A binder at this site on the DUF982 domain-containing protein, from the Rhizobium/Agrobacterium group, faced mixed chemistry: greasy side chains on helices lay among charged and polar groups, which are costly to take out of water without a partner.

The target sequence was: MQTVGIVDWHRSEDFVPVVLVVSGDEEHRLVRSLSDVADALMVAWPTDDGEEYIAAVKACVDAIQGNIPAKVARAAFIRAAEEAGIPVIEVVH

The starting binder, an antibody Fv, was: VH: QVQLQESGPGLVKPSQTLSLTCSFSGFSLNISVILEGWIRQPSGKGLEWLAYIDGEGDTSYNPSLKSRLTISKDTSKNQVSLKITSVTAADTAVYFCARILFYVDHYWGQGTLVTVSS VL: DIQMTQSTSSLSASVGDRVTITCRASQRLKRKLAWYQQKPGKAVKLLIYYGSNLQSGVPSRFSGSGSGTDYTLTISSLQQEDFATYFCQQLRRTPWTFGQGTKLEIK

Co-folded model of the target and the binder:
Amino acid sequence: MQTVGIVDWHRSEDFVPVVLVVSGDEEHRLVRSLSDVADALMVAWPTDDGEEYIAAVKACVDAIQGNIPAKVARAAFIRAAEEAGIPVIEVVH
Amino acid sequence: QVQLQESGPGLVKPSQTLSLTCSFSGFSLNISVILEGWIRQPSGKGLEWLAYIDGEGDTSYNPSLKSRLTISKDTSKNQVSLKITSVTAADTAVYFCARILFYVDHYWGQGTLVTVSS
Amino acid sequence: DIQMTQSTSSLSASVGDRVTITCRASQRLKRKLAWYQQKPGKAVKLLIYYGSNLQSGVPSRFSGSGSGTDYTLTISSLQQEDFATYFCQQLRRTPWTFGQGTKLEIK
């Protein structure tokens, strides 16, 4: 049973996973949900003043609130990673 | 749509504890990028941040007031509360609650006046 | 703590004027700065977030600019409803401090 306005941001049926290649070593960061997107943008993002970065933050917040689809936030997140020079690997399902 | 409503005592005597509650209409979000908390404005003076609590319950307090402040969150009631101990006339102010979604959406309540008077 | 300074506490202006209000930080903000409008008896209204982004529903005559330590709010053609107090807030580091405010009054 859903209540109005509650979104399960820890899980998204429409979120195709994305893997970030963390610079400086071969570490990979799996992003499978809006929660993972939020954590990546908040914790240890290499820059916090780019145009695509703030657009991704806005899209992520809007998607968590249910105002836009999660896939739109995912696309914005990928652009922010590209802006920051973070290689992105899209997981083919 | 997020709407914020402050509830407070109006008048508090010196040395007592001031208690404030903010009720959020709409939905509740339990993530670390959502900060909810309190700001005050003494008459004729600037705004002063007091405390924030995130969706996971982690708190941040203004260092100058930290020993007197407690912020708490009741997610089942969609409420955030602030207590200020040992109040004086310097604590007379309009108190606002706010919700800040990262750096991009900021919502404030209309404010509630609290007067500290003997 | 990051200190925020609005050097002008009060401005007088007429409808139609271009008005600028400046906010200076004691440390670089990386654009994590918001501008607010406060009117007596009304909720505080967010105008500009992230230094220059116009909040939804805010008239386009409002704009924000700046980087580093210096940020400016501009009202391009002042309207009757714009007479209010304006203040900035930095969100770079806690405590998230405010400027002292600039009261914009009708001349």

All structures and outcomes came from computed models of the complex, and none was measured. Numbering runs sequentially along each chain. Binder residues are marked heavy or light, and unmarked residues belong to the target.

The first candidate put arginine in place of both heavy Ser32 and light Lys32, whose contacts were unknown because the starting antibody could not be placed reliably. It ranked better and became the current lead. Heavy Arg32 lay against Met42, while light Arg32 formed a salt bridge with Asp48 and hydrogen-bonded to its backbone. Either arginine may have helped settle the pose.

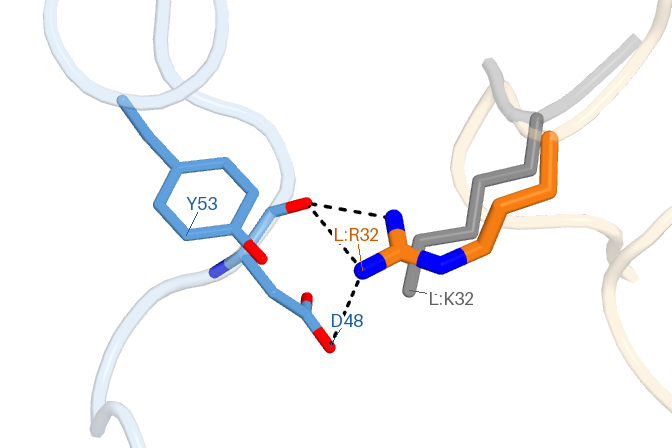
Arginine (orange) in place of light Lys32 (gray), with target Asp48 and Tyr53 (blue). Here and below, any dashes link polar atoms that lie close in one sampled model; some don't hold up in repeat predictions, and the text doesn't count them.

Next came leucine in place of heavy Ile31, which touched Ile64, and isoleucine in place of heavy Leu101, which touched Val61 and Gln65. The pair was predicted to bind more tightly and was kept. Both positions retained their partners, heavy Leu31 and Leu29 reached Trp9, and the light chain traded backbone hydrogen bonds for packing. A closer nonpolar fit was a plausible reason.

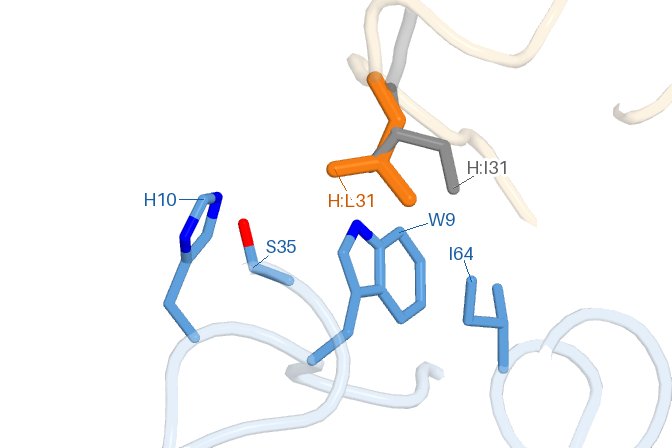
Leucine in place of heavy Ile31, with target Trp9, His10, Ser35 and Ile64.

Glutamate was then tried in place of both light Arg32, the partner of Asp48, and light Asn53, which grazed Ile54. This candidate ranked far worse and was dropped. Light Glu53 rested on Ile54, but light Glu32 brought negative charge beside Asp48, and light Lys30 and Arg31 lost their salt bridges. Repulsion from the acidic loop was the likeliest cause.

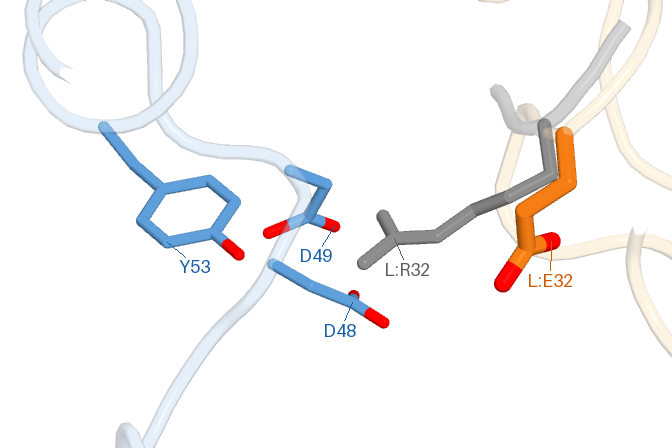
Glutamate in place of light Arg32, with target Asp48, Asp49 and Tyr53.

Valine in place of heavy Gly55 and leucine in place of heavy Ser60 altered positions with no lasting target contact. They were predicted to be harmless but were not adopted. Neither new residue engaged the target, and although the pose shifted, gains and losses in packing apparently balanced.

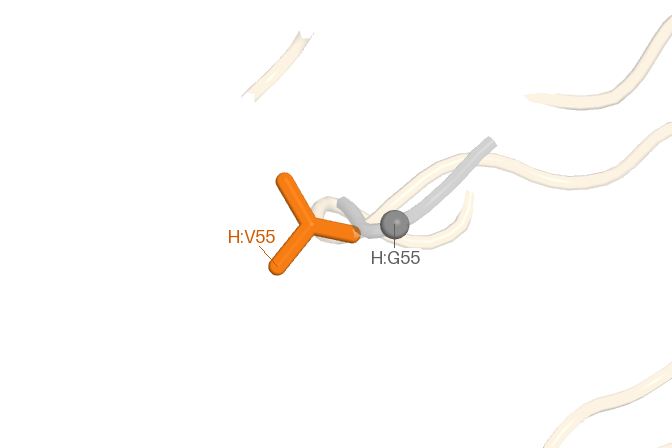
Valine in place of heavy Gly55, with no target residue near enough to draw.

Another candidate had proline in place of heavy Asp105 and glutamate in place of light Gln55. The aspartate had paired with Lys58, touched Val61 and hydrogen-bonded to Gln65, while sitting near the like-charged Asp62; the glutamine had brushed Lys58. The combination was expected to enhance affinity and became the current lead. In a shifted pose, heavy Pro105 made no consistent contact, light Glu55 hydrogen-bonded to Gln65, heavy Ile101 moved from Val61 to Ile64, and heavy Phe102 reached Cys60. Relief of repulsion, the new bond or the repacking could each have contributed.

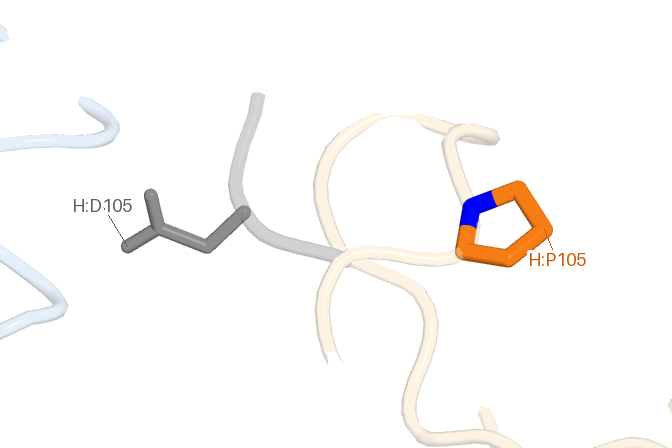
Proline in place of heavy Asp105, with the old binder overlaid on the new pose and no target residue near enough to draw.

Histidine in place of heavy Leu29, which touched Ile64, came with threonine in place of heavy Val33, which touched Ala38 and Met42. The candidate was predicted to bind more weakly and was set aside. The histidine lost Ile64, while the threonine kept both neighbours. More polar side chains probably suited these greasy partners less well.

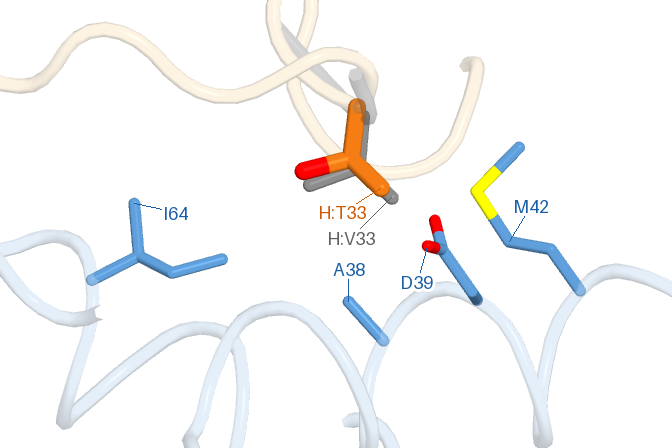
Threonine in place of heavy Val33, with the old binder overlaid on the new pose beside target Ala38, Asp39, Met42 and Ile64.

The following candidate put asparagine in place of light Arg31, which paired with Glu51 and touched Ile54, and leucine in place of light Asn53, which now hydrogen-bonded to the Ile54 backbone and leaned on Lys58. It ranked worse, so the current lead stood. Light Asn31 fell out of contact, and light Leu53 only lay against Ile54 and Lys58. Either lost polar interaction could have explained the decline.

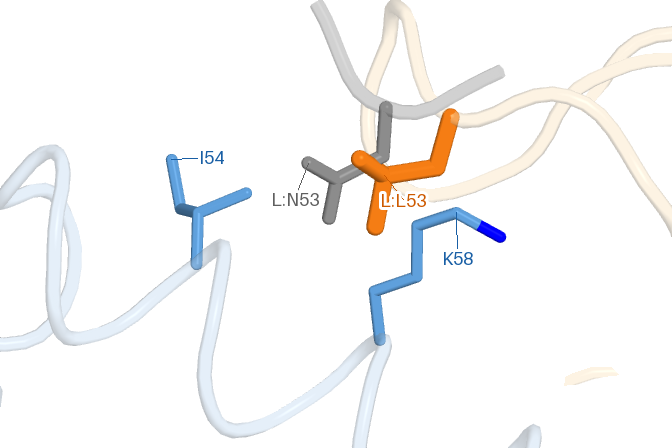
Leucine in place of light Asn53, with target Ile54 and Lys58.

Alanine in place of light Arg32, which held Asp48, was paired with valine in place of light Asn53, the partner of Ile54 and Lys58. This was expected to reduce affinity and was discarded. The alanine reached nothing, and the valine kept only Lys58. The Glu51 salt bridge and a hydrogen bond from the light Leu54 backbone to Lys58 also vanished, suggesting that the polar network had loosened.

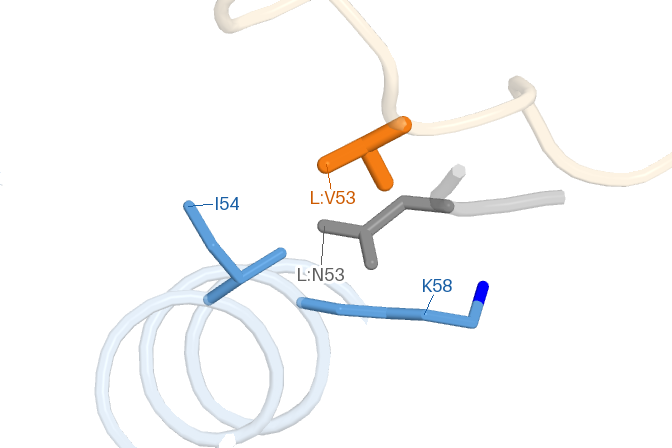
Valine in place of light Asn53, with target Ile54 and Lys58.

Methionine in place of the same light Asn53 was then combined with leucine in place of heavy Phe27, which skimmed Ile64. The pair was predicted to be harmful and was not kept. Heavy Leu27 still skimmed Ile64, and light Met53 touched Ile54 and Lys58 without the hydrogen bond. Leucine, valine and methionine had all accompanied declines, hinting that this bond mattered, though none was tested alone.

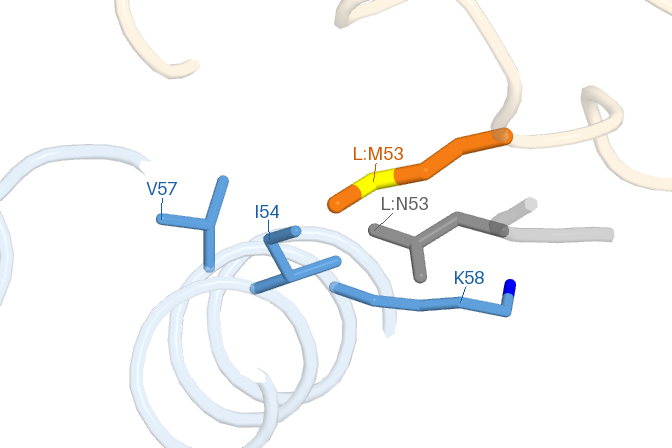
Methionine in place of light Asn53, with target Ile54, Val57 and Lys58.

Valine went in place of heavy Ile101, which rested on Ile64, and leucine in place of heavy Tyr107, which touched and hydrogen-bonded to Gln65. The candidate ranked worse and was dropped. The valine met Val61 instead, and the leucine lost the target. Giving up the tyrosine's hold on Gln65 was a reasonable explanation, although the smaller valine may have contributed.

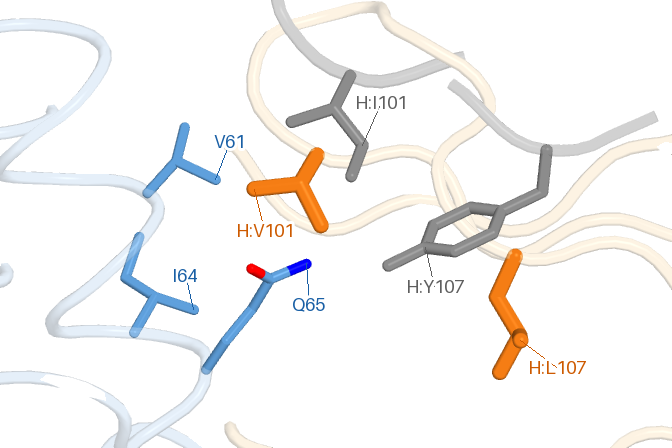
Valine in place of heavy Ile101 and leucine in place of heavy Tyr107, with target Val61, Ile64 and Gln65.

Leucine was next put in place of both heavy Phe102, which sat among Ala38, Leu41, Met42, Val57 and Cys60, and light Lys30, which paired with Asp48 and touched Asp49. Predicted binding was about the same, and the current lead stayed. Heavy Leu102 lost Leu41 but gained Val61, while light Leu30 kept only Asp49. Leucine seemed adequate for the hydrophobic patch, and the lysine's salt bridge was either dispensable or offset by new packing.

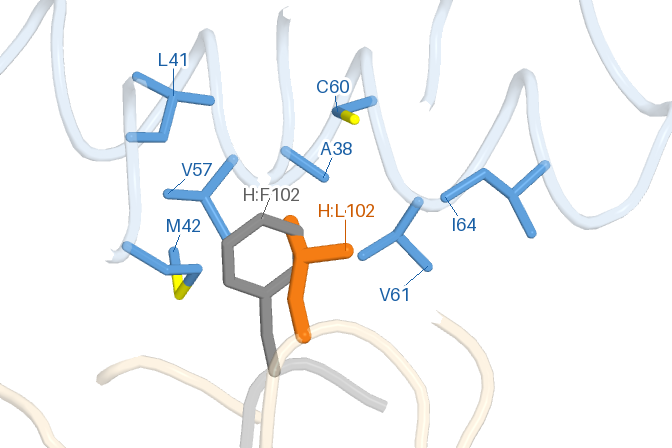
Leucine in place of heavy Phe102, with target residues including Ala38, Leu41, Met42, Val57, Cys60 and Val61.

Valine in place of heavy Leu31, by now touching Ser35 and Ile64, accompanied isoleucine in place of light Leu54, whose backbone bonded to Lys58. The candidate ranked about level and was not taken forward. The valine found Trp9 instead, perhaps a fair exchange, and the bond to Lys58 survived, as a backbone interaction often can.

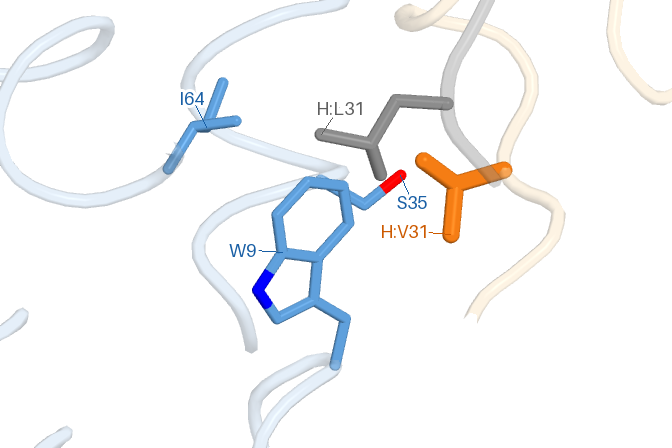
Valine in place of heavy Leu31, with target Trp9, Ser35 and Ile64.

Methionine in place of light Asn53, still bonded to Ile54, returned alongside histidine in place of light Glu55, the hydrogen-bond partner of Gln65. This candidate was predicted to bind far more weakly and was rejected. The methionine again lay on Ile54 and Lys58, and the histidine hardly reached Gln65. The drop exceeded that of the earlier methionine candidate, which pointed to a role for light Glu55.

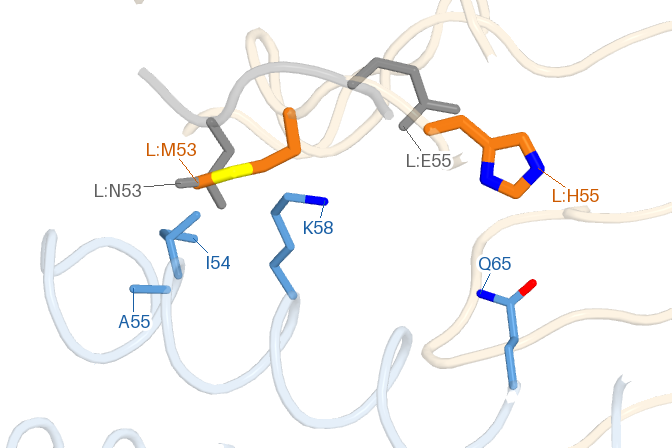
Methionine in place of light Asn53 and histidine in place of light Glu55, with target Ile54, Ala55, Lys58 and Gln65.

Histidine was then tried in place of both heavy Tyr103, which touched Met42, and light Leu91, which had no persistent contact. The pair was predicted to be helpful and entered the current lead. Heavy His103 stayed on Met42, light His91 remained out of contact, and heavy Phe102 gained Val61. These small differences did not clearly explain the improvement.

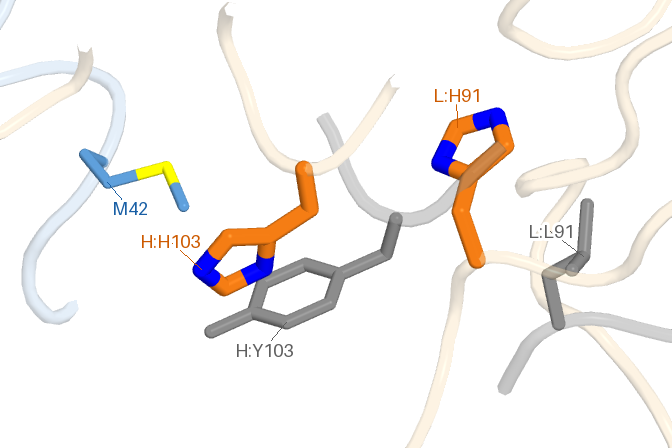
Histidine in place of both heavy Tyr103 and light Leu91, with target Met42.

Alanine in place of heavy His106, which grazed Val61 and Gln65, came with arginine in place of light Glu55, still bonded to Gln65. The candidate ranked far worse and was discarded. The alanine lost contact, the arginine merely brushed Gln65, and heavy Ile101 left Ile64. A second large drop on replacing light Glu55 strengthened the case for its hydrogen bond or charge, without isolating it.

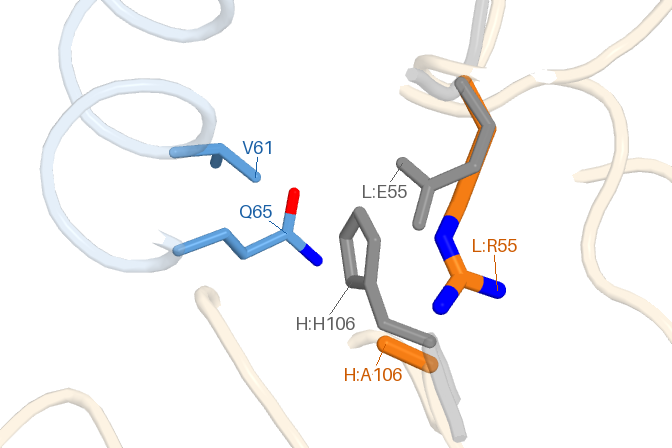
Arginine in place of light Glu55 and alanine in place of heavy His106, with target Val61 and Gln65.

Tyrosine in place of heavy Glu56, which did not engage the target, was paired with lysine in place of light Arg32, on Asp48. Affinity was expected to stay about the same, and neither was retained. The tyrosine found no partner, while the lysine kept both the salt bridge and the backbone hydrogen bond. Positive charge seemed to matter more here than arginine itself.

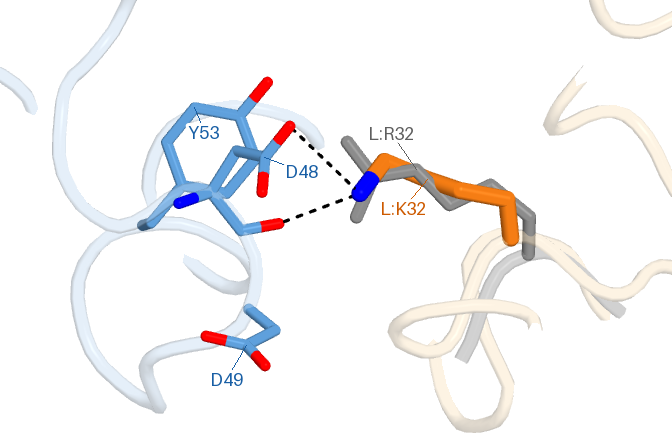
Lysine in place of light Arg32, with target Asp48, Asp49 and Tyr53.

Tryptophan in place of heavy Phe102, in the hydrophobic patch, was combined with valine in place of heavy His106, at the edge of Val61 and Gln65. The candidate was predicted to bind far more weakly and was dropped. The tryptophan kept the same neighbours and the valine just reached Gln65, but light Arg32 lost its salt bridge with Asp48. The larger ring may have strained the fit, though the valine could not be excluded.

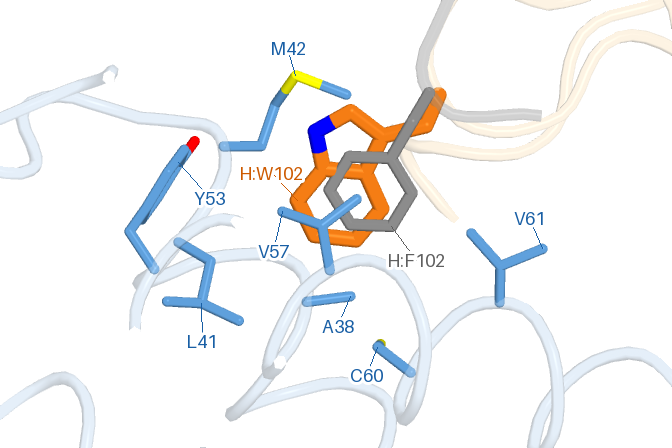
Tryptophan in place of heavy Phe102, with target residues including Leu41, Met42, Tyr53, Val57 and Cys60.

The best design ranked far better than the start and had a confidently modelled interface. It carried heavy Leu31, Arg32, Ile101, His103 and Pro105, together with light Arg32, Glu55 and His91.

Its sequence was: VH: QVQLQESGPGLVKPSQTLSLTCSFSGFSLNLRVILEGWIRQPSGKGLEWLAYIDGEGDTSYNPSLKSRLTISKDTSKNQVSLKITSVTAADTAVYFCARIIFHVPHYWGQGTLVTVSS VL: DIQMTQSTSSLSASVGDRVTITCRASQRLKRRLAWYQQKPGKAVKLLIYYGSNLESGVPSRFSGSGSGTDYTLTISSLQQEDFATYFCQQHRRTPWTFGQGTKLEIK

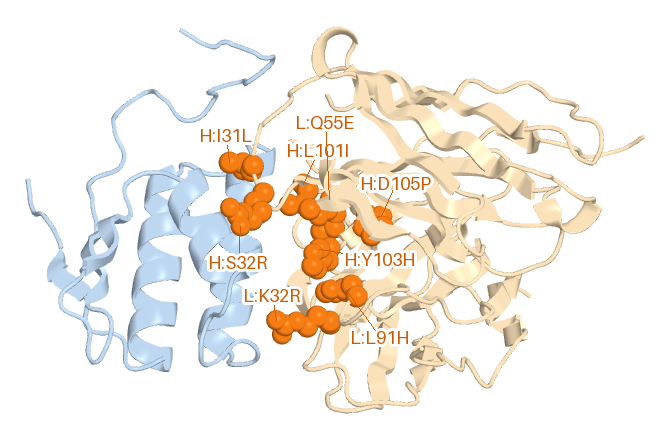
The whole final complex, with the target pale blue, the binder pale orange and side chains that differ from the start as orange spheres.

Overall, the predictions favored a heavy chain that covered the target's greasy surface: phenylalanine or leucine at heavy 102, valine at heavy 33 against Ala38 and Met42, and aliphatic residues at heavy 31 and 101 near Ile64. Around this core they favored positive charge at light 32 for Asp48 and at light 31 for Glu51, asparagine at light 53 for the Ile54 backbone, and light Glu55 and heavy Tyr107 as hydrogen-bond partners for Gln65. With the caution that substitutions always came in pairs, they argued against an acid facing Asp48, trading those hydrogen bonds for nonpolar contact, histidine or arginine at light 55, polar residues at heavy 29 and 33, and a ring as large as tryptophan at heavy 102.